A phenylalanine, one of two neighbours on a helix, is the landmark of this site on a SAM-dependent methyltransferase from Campylobacterales. Its partner is a 65-residue helical minibinder. Every structure and binding verdict here comes from computation rather than experiment.

Target: MDLQSKNIVYQIISRTKAATLSPTQKVFHLTQHEKTALQHIENDFFANICELTPEVFYYQGYFLPTKHFEISVFYYKHGLDSFSSQTLAKIKNLDVIDVGGFIGDSALIFQSFTNKNIYSFEATSHNYNLMLQTLKLNNTNRIVPVKKGLGSEKTTMTISILDSASSLIRDNTPYGSTQSEEIELITLDSYVKEHNLKIGLIKVDIEGFEMEFLKGAKETICSQKPAMILSIYHQASDFFDIKPMLESWNLGYTFRIYKPIDYNISLETTLMCEVLD

Starting binder: MTLKERLEEIEKDVKEVKDELIEKKKNGKPYFDTERRYFDLKFAYDFNMYLYENDPDALKKLLKN

Backbone model:
Amino acid sequence: MDLQSKNIVYQIISRTKAATLSPTQKVFHLTQHEKTALQHIENDFFANICELTPEVFYYQGYFLPTKHFEISVFYYKHGLDSFSSQTLAKIKNLDVIDVGGFIGDSALIFQSFTNKNIYSFEATSHNYNLMLQTLKLNNTNRIVPVKKGLGSEKTTMTISILDSASSLIRDNTPYGSTQSEEIELITLDSYVKEHNLKIGLIKVDIEGFEMEFLKGAKETICSQKPAMILSIYHQASDFFDIKPMLESWNLGYTFRIYKPIDYNISLETTLMCEVLD
Amino acid sequence: MTLKERLEEIEKDVKEVKDELIEKKKNGKPYFDTERRYFDLKFAYDFNMYLYENDPDALKKLLKN
Repeated sequence: MDLQSKNIVYQIISRTKAATLSPTQKVFHLTQHEKTALQHIENDFFANICELTPEVFYYQGYFLPTKHFEISVFYYKHGLDSFSSQTLAKIKNLDVIDVGGFIGDSALIFQSFTNKNIYSFEATSHNYNLMLQTLKLNNTNRIVPVKKGLGSEKTTMTISILDSASSLIRDNTPYGSTQSEEIELITLDSYVKEHNLKIGLIKVDIEGFEMEFLKGAKETICSQKPAMILSIYHQASDFFDIKPMLESWNLGYTFRIYKPIDYNISLETTLMCEVLD
Repeated sequence: MTLKERLEEIEKDVKEVKDELIEKKKNGKPYFDTERRYFDLKFAYDFNMYLYENDPDALKKLLKN
């Protein structure tokens, strides 16, 4: 990994240690660069999010059915601009796989990076229904919503709606509502084969199921070598083990750690993966 | 105080902050600061617990190449 990625890892380690020494108070200091960036976010991002109606929110040409515009998505665009020009050119002419599409917000951003389709997988009914509203609000026709999860096998599983970090933190699920949901899982490899897809970018954010996704996507990754943006912040094993696992496949990937400047130690930290010729 | 005892203390604090977050959401109170603390503290706990339970070379493997 390059020096910038190593410094990001060391900063996260240092700040997690500080948090464990004083868990009731914020005890780490922001750098001057971070302070400046957060000031720009307050003035140029949050200040420009508009409520058009109680059910329609707007930021710089994007419409959402909720007020929660993510800094990582709309301000930083997942760090996509940090990929090489060679990788960005490849992505432009190939499909995108959006794993854990949530309410369809990331898929709106991906439309600027490809001329092809974005296949957005969201397994849960609440988020999937919000995704459909997002697509309608934005008059999009290149985003293909798929109500399925991507894992290591075709199966059905039960997830807890109230206990997921996403459900507690990002949505307005009423306390005491439905606590679990049965979801359908398939593999990316089976979907790609069935639809004969050529993939330029895979973005993965599925709340700690990332390793299972990668197992079910191995054939596609090995044969097509897409650029990847992989969440590594949902659990410690993702942070430490995803990169070594991908390295063991010997595909020629280069890896970087990307952390958007926000209010958190590790939120939205991703592994940026690309193969350079 | 041992690292294990410290981790147990943090686990208790994570539960307290989680309960505070749920209460604020239930009552329609501002929760952004509580939400940020929950994420940071939970990750810090998970991160240190992983290193406590696992191979001390995990960081070297991550930073390699």

The binder's second helix supplies much of the starting interface: Asp40 hydrogen-bonds to target Asn264 and Ile265, while Phe47 and Tyr50 rest on the landmark, target Phe240. Each design mutates the reference, meaning the best binder so far. All mutations are in the binder.

## Design 1

Are p.Leu51Phe, p.Ala58Leu and p.Lys64Leu together likely to harm binding?

Prediction: Yes, likely harmful. Position 51 in helix 2 and position 58 in helix 3 already touch target Phe240, and their larger replacements find no new partner. Position 64 keeps its backbone hydrogen bond to target Lys243. Elsewhere, binder Phe43 and Ala44 lose target Thr16. No single mutation can be blamed.

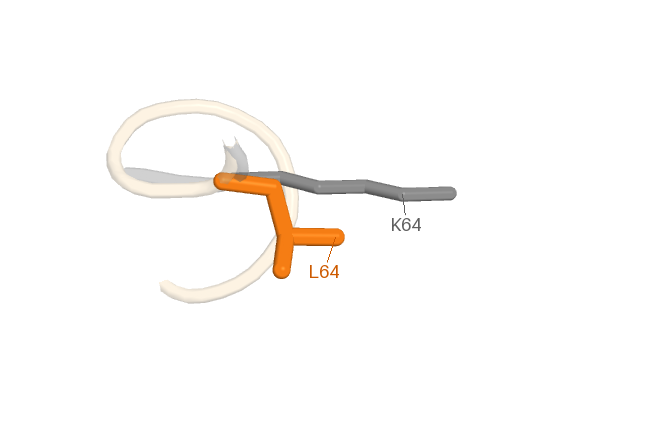
Close-up of p.Lys64Leu, with the old side chain gray and the new one orange; target residues, blue in these close-ups, are too distant to appear here. In every panel, a dashed line is a polar contact in that particular model; some don't hold up in repeat predictions, and the text doesn't count them.

## Design 2

Could you check whether p.Leu62Ile is predicted to give the target a stronger partner than the reference?

Prediction: No, a weaker one. In helix 3, isoleucine retains leucine's packing against target Val9, Phe239 and Phe240, but no longer packs against Met1 or Lys243. Both side chains are hydrophobic and equal in size, so branching nearer the backbone probably spoils the fit.

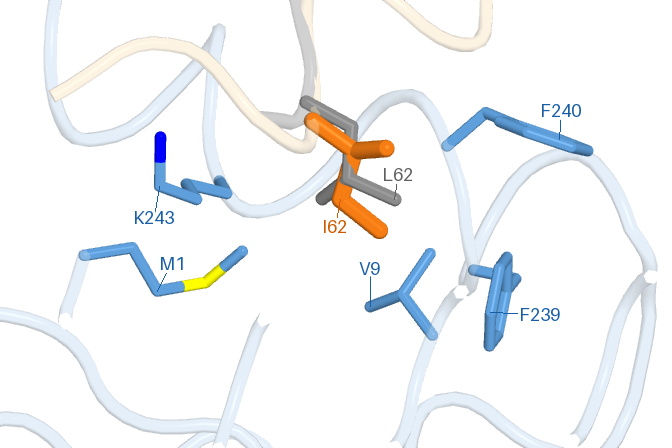
p.Leu62Ile beside target Met1, Val9, Phe239, Phe240 and Lys243.

## Design 3

Do p.Arg36Lys, p.Leu51Ala and p.Lys64His bring about stronger predicted binding than the reference?

Prediction: No, binding weakens. Lys36 in helix 2 preserves arginine's contacts with target Tyr263 and Asn264, and His64 keeps the backbone bond to target Lys243. Ala51, however, falls short of target Phe240. That lost hydrophobic contact is a plausible cause, though it is not tested alone.

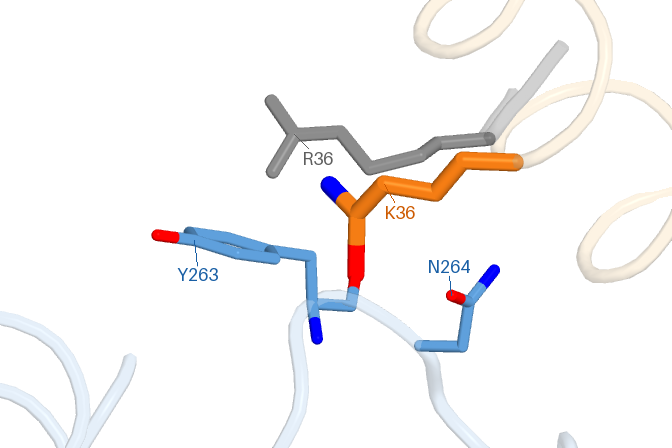
p.Arg36Lys beside target Tyr263 and Asn264.

## Design 4

Would a variant with p.Lys26Trp, p.Arg37Tyr and p.Ala58Val be expected to bind less well than the reference?

Prediction: No, about as well. In helix 1, Trp26 rests on target Pro174 and Tyr175, where lysine only grazed the tyrosine. Tyr37 in helix 2 keeps arginine's hydrogen bond to the backbone of target Pro23 but loses Thr24. Val58, like alanine, touches target Phe240. Gains and losses may cancel, and the reference stays.

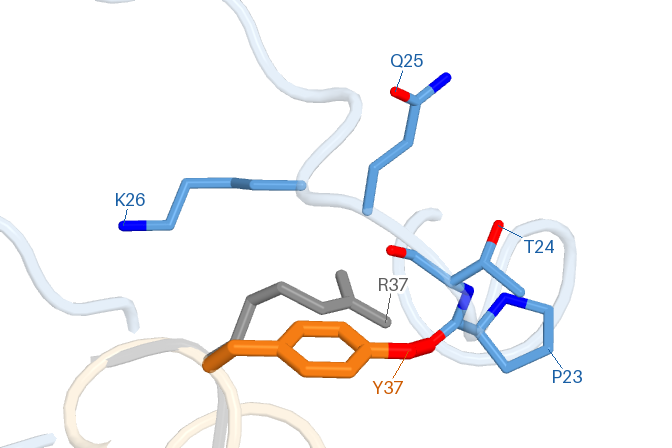
p.Arg37Tyr beside target Pro23, Thr24, Gln25 and Lys26.

## Design 5

Is p.Lys61Arg likely to be harmful to binding?

Prediction: No, likely neutral. The helix 3 lysine scarcely meets the target, whereas arginine forms a salt bridge with target Asp241 and touches Pro244. Charge pairs exposed to water often add little, which may apply here. The mutation is not kept.

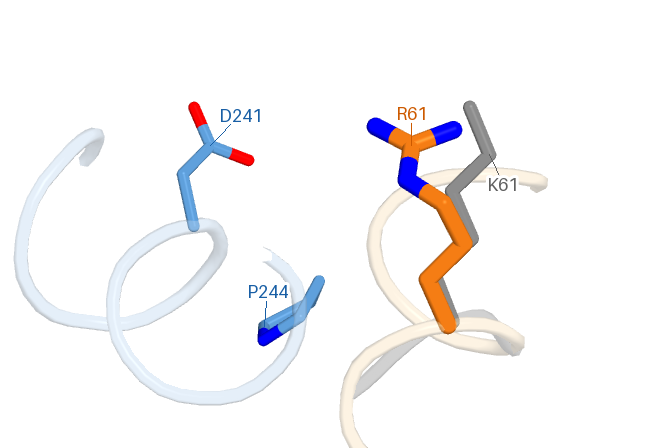
p.Lys61Arg beside target Asp241 and Pro244.

## Design 6

Does p.Arg37Met give the target a stronger predicted partner than the reference?

Prediction: No, a weaker one. Arginine bonds to the backbone of target Pro23 and leans on Thr24, while methionine makes no lasting contact. Since the tyrosine variant held both that bond and its ranking, position 37 seems to need a side chain that engages this target loop.

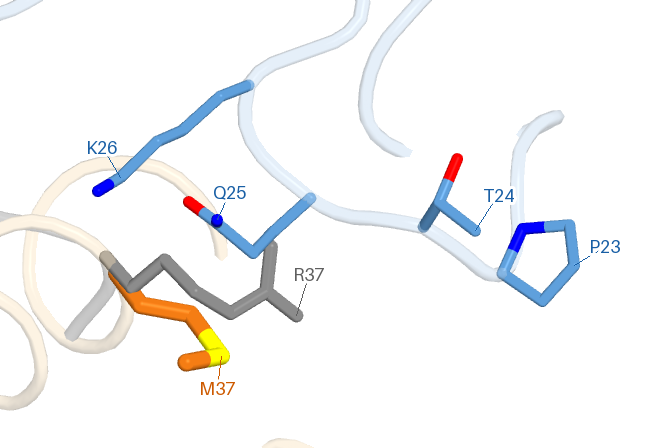
p.Arg37Met beside target Pro23, Thr24, Gln25 and Lys26.

## Design 7

Does p.Arg36Thr bring about stronger predicted binding?

Prediction: No; binding matches the reference. Threonine stops packing against target Asn264 but still touches Tyr263 and keeps the hydrogen bond from the binder backbone to Asn264. Arginine's length and charge therefore appear dispensable. The reference is unchanged.

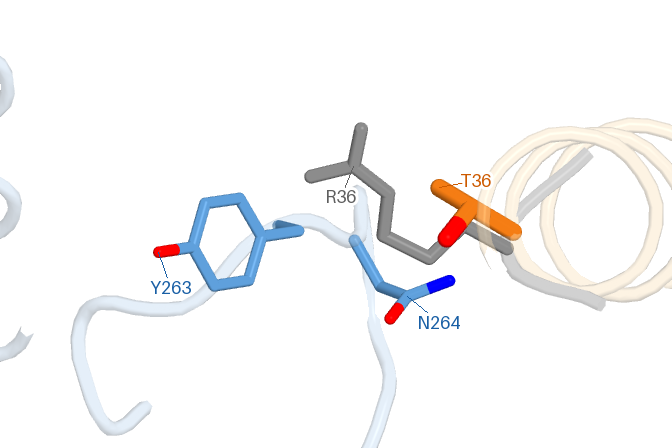
p.Arg36Thr beside target Tyr263 and Asn264.

## Design 8

Would a variant with p.Ala44Gln, p.Asp46Met and p.Leu59Ile be expected to bind less well?

Prediction: Yes, less well. In helix 2, Gln44 extends alanine's contact with target Thr16 to Ala19 and the Thr20 backbone, and Met46 meets target Gln235, where aspartate only brushed Ala236. In helix 3, Ile59 keeps target Ile13 but loses Phe240. The binder also shifts, breaking its Asp40 bond to the backbone of target Ile265. The new contacts may not repay these losses.

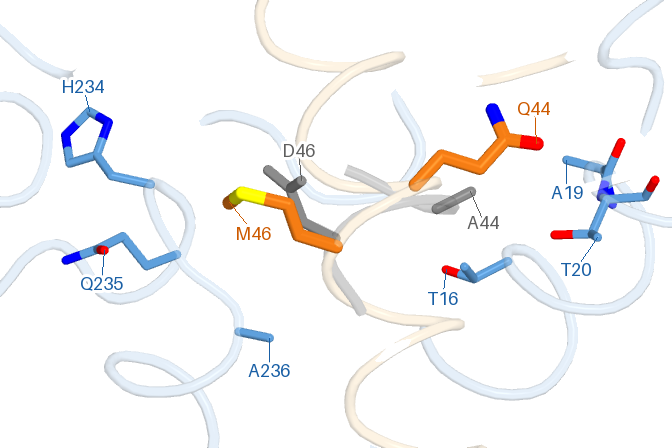
p.Ala44Gln and p.Asp46Met beside target Thr16, Ala19, Thr20, Gln235 and Ala236.

## Design 9

Is p.Phe43Trp likely to be harmful to binding?

Prediction: No, likely beneficial. Midway along helix 2, phenylalanine sits among target Thr16, Tyr233, Phe239 and Ser266. Tryptophan keeps these, reaches Ile12, Ala236 and Ile265, and hydrogen-bonds to Thr16. Its larger ring probably fills the pocket more completely while offering an NH that phenylalanine lacks. Binder Asp46 and Asn48 also gain hydrogen bonds, to target Ala236 and Thr20 respectively. This becomes the reference.

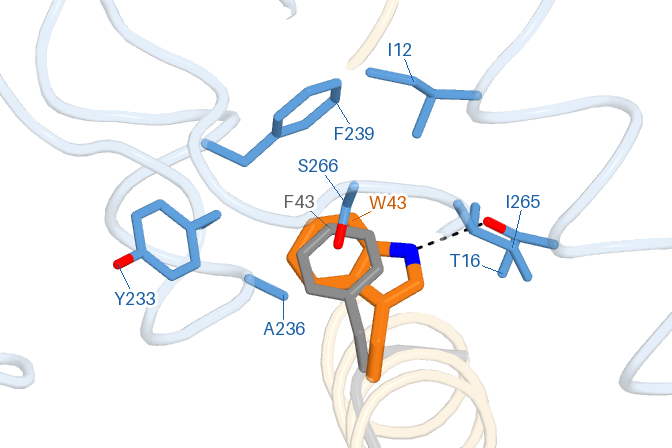
p.Phe43Trp among target Ile12, Thr16, Tyr233, Ala236, Phe239, Ile265 and Ser266.

## Design 10

Could you check whether p.Lys18Leu, p.Lys42Arg and p.Tyr50Asp are predicted to give the target a stronger partner?

Prediction: No, a weaker one. Position 18 in helix 1 and position 42 in helix 2 make little or no contact before or after. Tyr50 covers target Ala236, Ser237 and Phe240 and hydrogen-bonds to Asp241; aspartate keeps only Ala236 and brings like charges near each other. It is the likeliest cause, though not isolated.

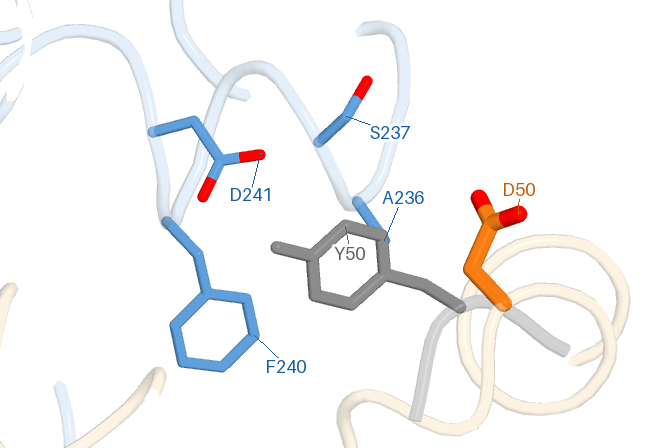
p.Tyr50Asp beside target Ala236, Ser237, Phe240 and Asp241.

## Design 11

Does p.Ala44Asn bring about stronger predicted binding?

Prediction: No; binding matches the reference. Alanine now only skims the target. Asparagine touches target Ala19 and hydrogen-bonds to Thr20, but binder Trp43 loses target Ile265. The exchange may balance out, and the mutation is left behind.

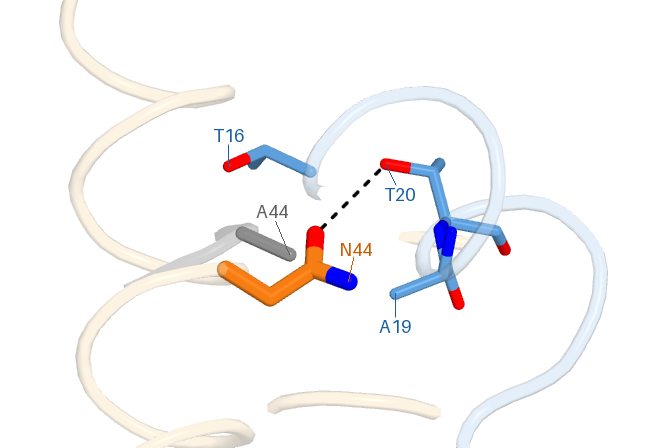
p.Ala44Asn beside target Thr16, Ala19 and Thr20.

## Design 12

Would a variant with p.Lys18Arg, p.Arg36His and p.Arg37Phe be expected to bind less well?

Prediction: No, it would bind better. Arg18 has no steady contact, much like lysine. His36 keeps the backbone bond to target Asn264 and adds a side-chain bond. Phe37 lies against target Pro23, Thr24 and Gln25, a loop that arginine hardly touches in the Trp43 reference.

The binder also repositions: its Leu51 and Ala58 leave target Phe240, while Leu62 meets target Lys17 and Leu63 meets target Thr20. Closer engagement of both loops may explain the gain, but no mutation earns separate credit. All three enter the new reference.

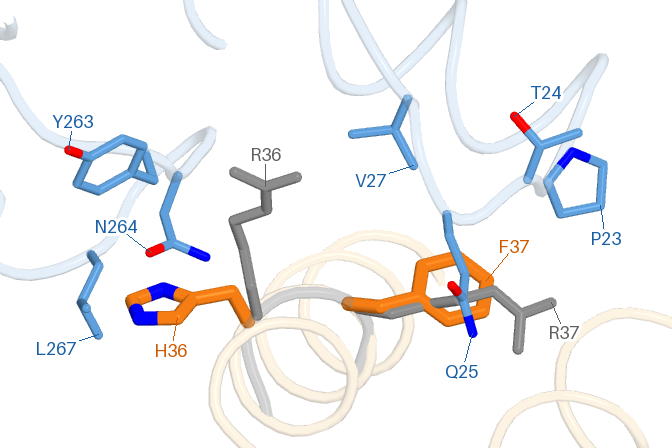
p.Arg36His and p.Arg37Phe beside target Pro23, Thr24, Gln25, Tyr263 and Asn264.

## Design 13

Is p.Leu63Val likely to be harmful to binding?

Prediction: Yes, likely very harmful. Near the end of helix 3, leucine rests on target Thr20 and Leu21. With valine, the binder shifts, position 63 meets target Val9 instead, and binder Leu62 loses target Lys17. Leucine's extra reach may hold this helix in its new place.

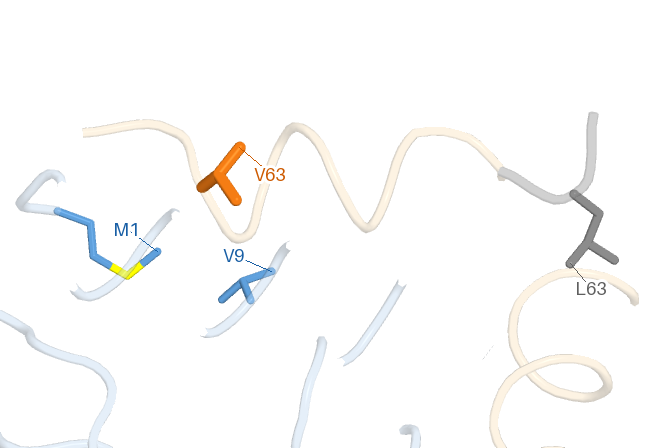
p.Leu63Val beside target Met1 and Val9, with the old binder laid onto the new pose.

## Design 14

Is p.Asp13Gln predicted to give the target a stronger partner than the reference?

Prediction: Yes, a stronger partner. In helix 1, aspartate only grazes target Pro23, whereas glutamine packs against Pro23 and Thr24. A longer, uncharged side chain probably settles more easily on this loop. Binder Glu9 also reaches target Pro23, and binder Phe37 trades that proline for target Lys26. This is the new reference.

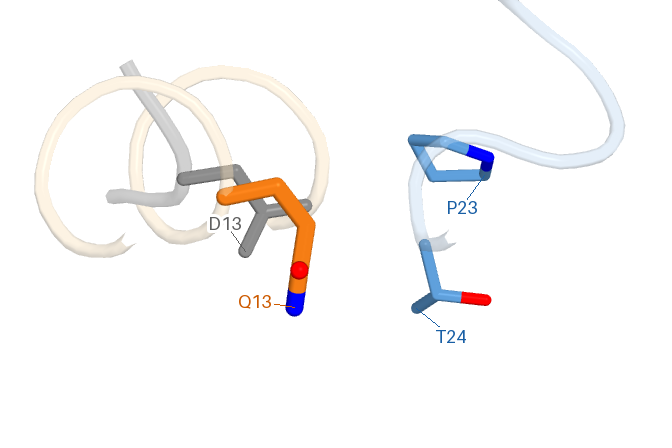
p.Asp13Gln beside target Pro23 and Thr24.

## Design 15

Do p.Arg6Glu, p.Glu35Ser and p.Tyr38His bring about stronger predicted binding?

Prediction: No, binding weakens sharply. Arg6 in helix 1 leans on target Thr20, a contact glutamate loses. Positions 35 and 38 in helix 2 have little or no contact either way. Binder Glu9 also loses target Pro23, and binder Leu62 loses target Ile13. The charge reversal is a suspect, but the contacts do not fully explain so large a drop.

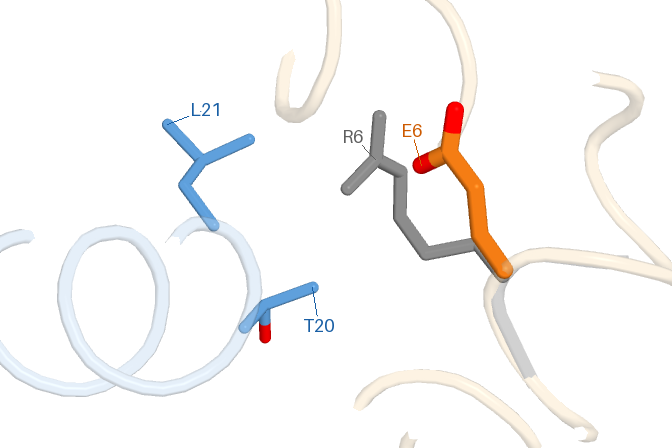
p.Arg6Glu beside target Thr20 and Leu21.

## Design 16

Would the p.Tyr50Leu variant be expected to bind less well than the reference?

Prediction: Yes, far less well. Leucine still touches target Ala236, Ser237 and Phe240, but loses both the packing and the hydrogen bond with Asp241. Together with the aspartate variant, this suggests that the site needs tyrosine's combination of a broad ring and a hydroxyl at its tip.

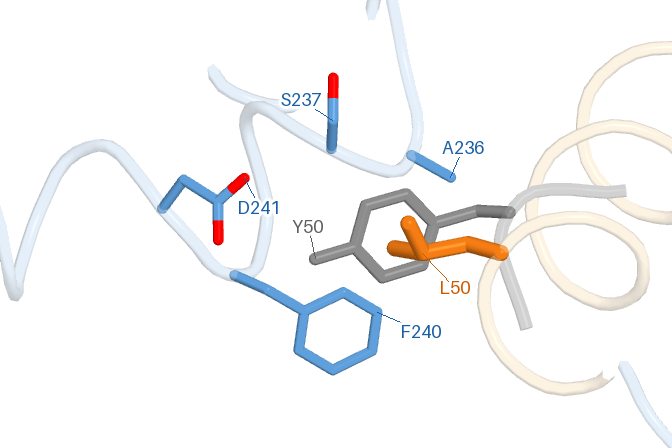
p.Tyr50Leu beside target Ala236, Ser237, Phe240 and Asp241.

## What the predictions favor

Design 14 is the best overall, carrying p.Asp13Gln, p.Lys18Arg, p.Arg36His, p.Arg37Phe and p.Phe43Trp. It ranks far above the start, with a confidently predicted interface.

Final binder: MTLKERLEEIEKQVKEVRDELIEKKKNGKPYFDTEHFYFDLKWAYDFNMYLYENDPDALKKLLKN

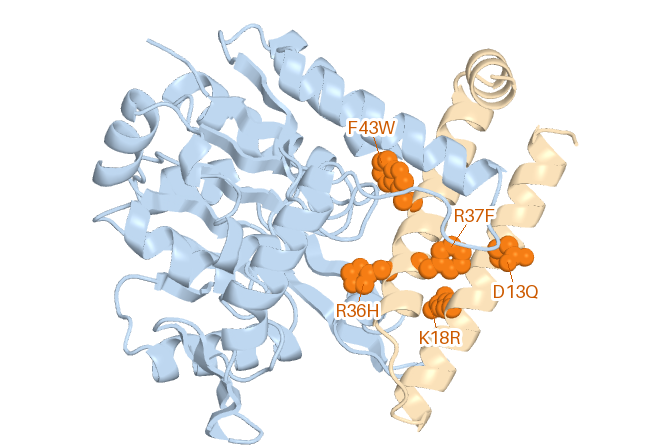
The final complex, with the target pale blue, the binder pale orange and side chains that differ from the start shown as orange spheres.

The predictions favor an aromatic core on binder helix 2: tryptophan at 43 to fill the pocket and bond to target Thr16, and tyrosine at 50 to span target Phe240 and Asp241. Binder Phe39, Asp40 and Phe47 persist from start to finish, though none is tested by mutation.

Around that core, the predictions favor glutamine at binder 13 against target Pro23 and Thr24, and leucine at binder 63 against target Thr20. Binder His36 at target Asn264 and binder Phe37 on the target's Thr24 loop are supported only as part of a combined change.

They disfavor shortening binder 50 or 63, methionine at 37 and, in the starting pose, isoleucine at 62. Less certainly, they argue against reversing the charge at binder 6. Extra polar contacts from binder 44 or 61 bring no predicted gain alone.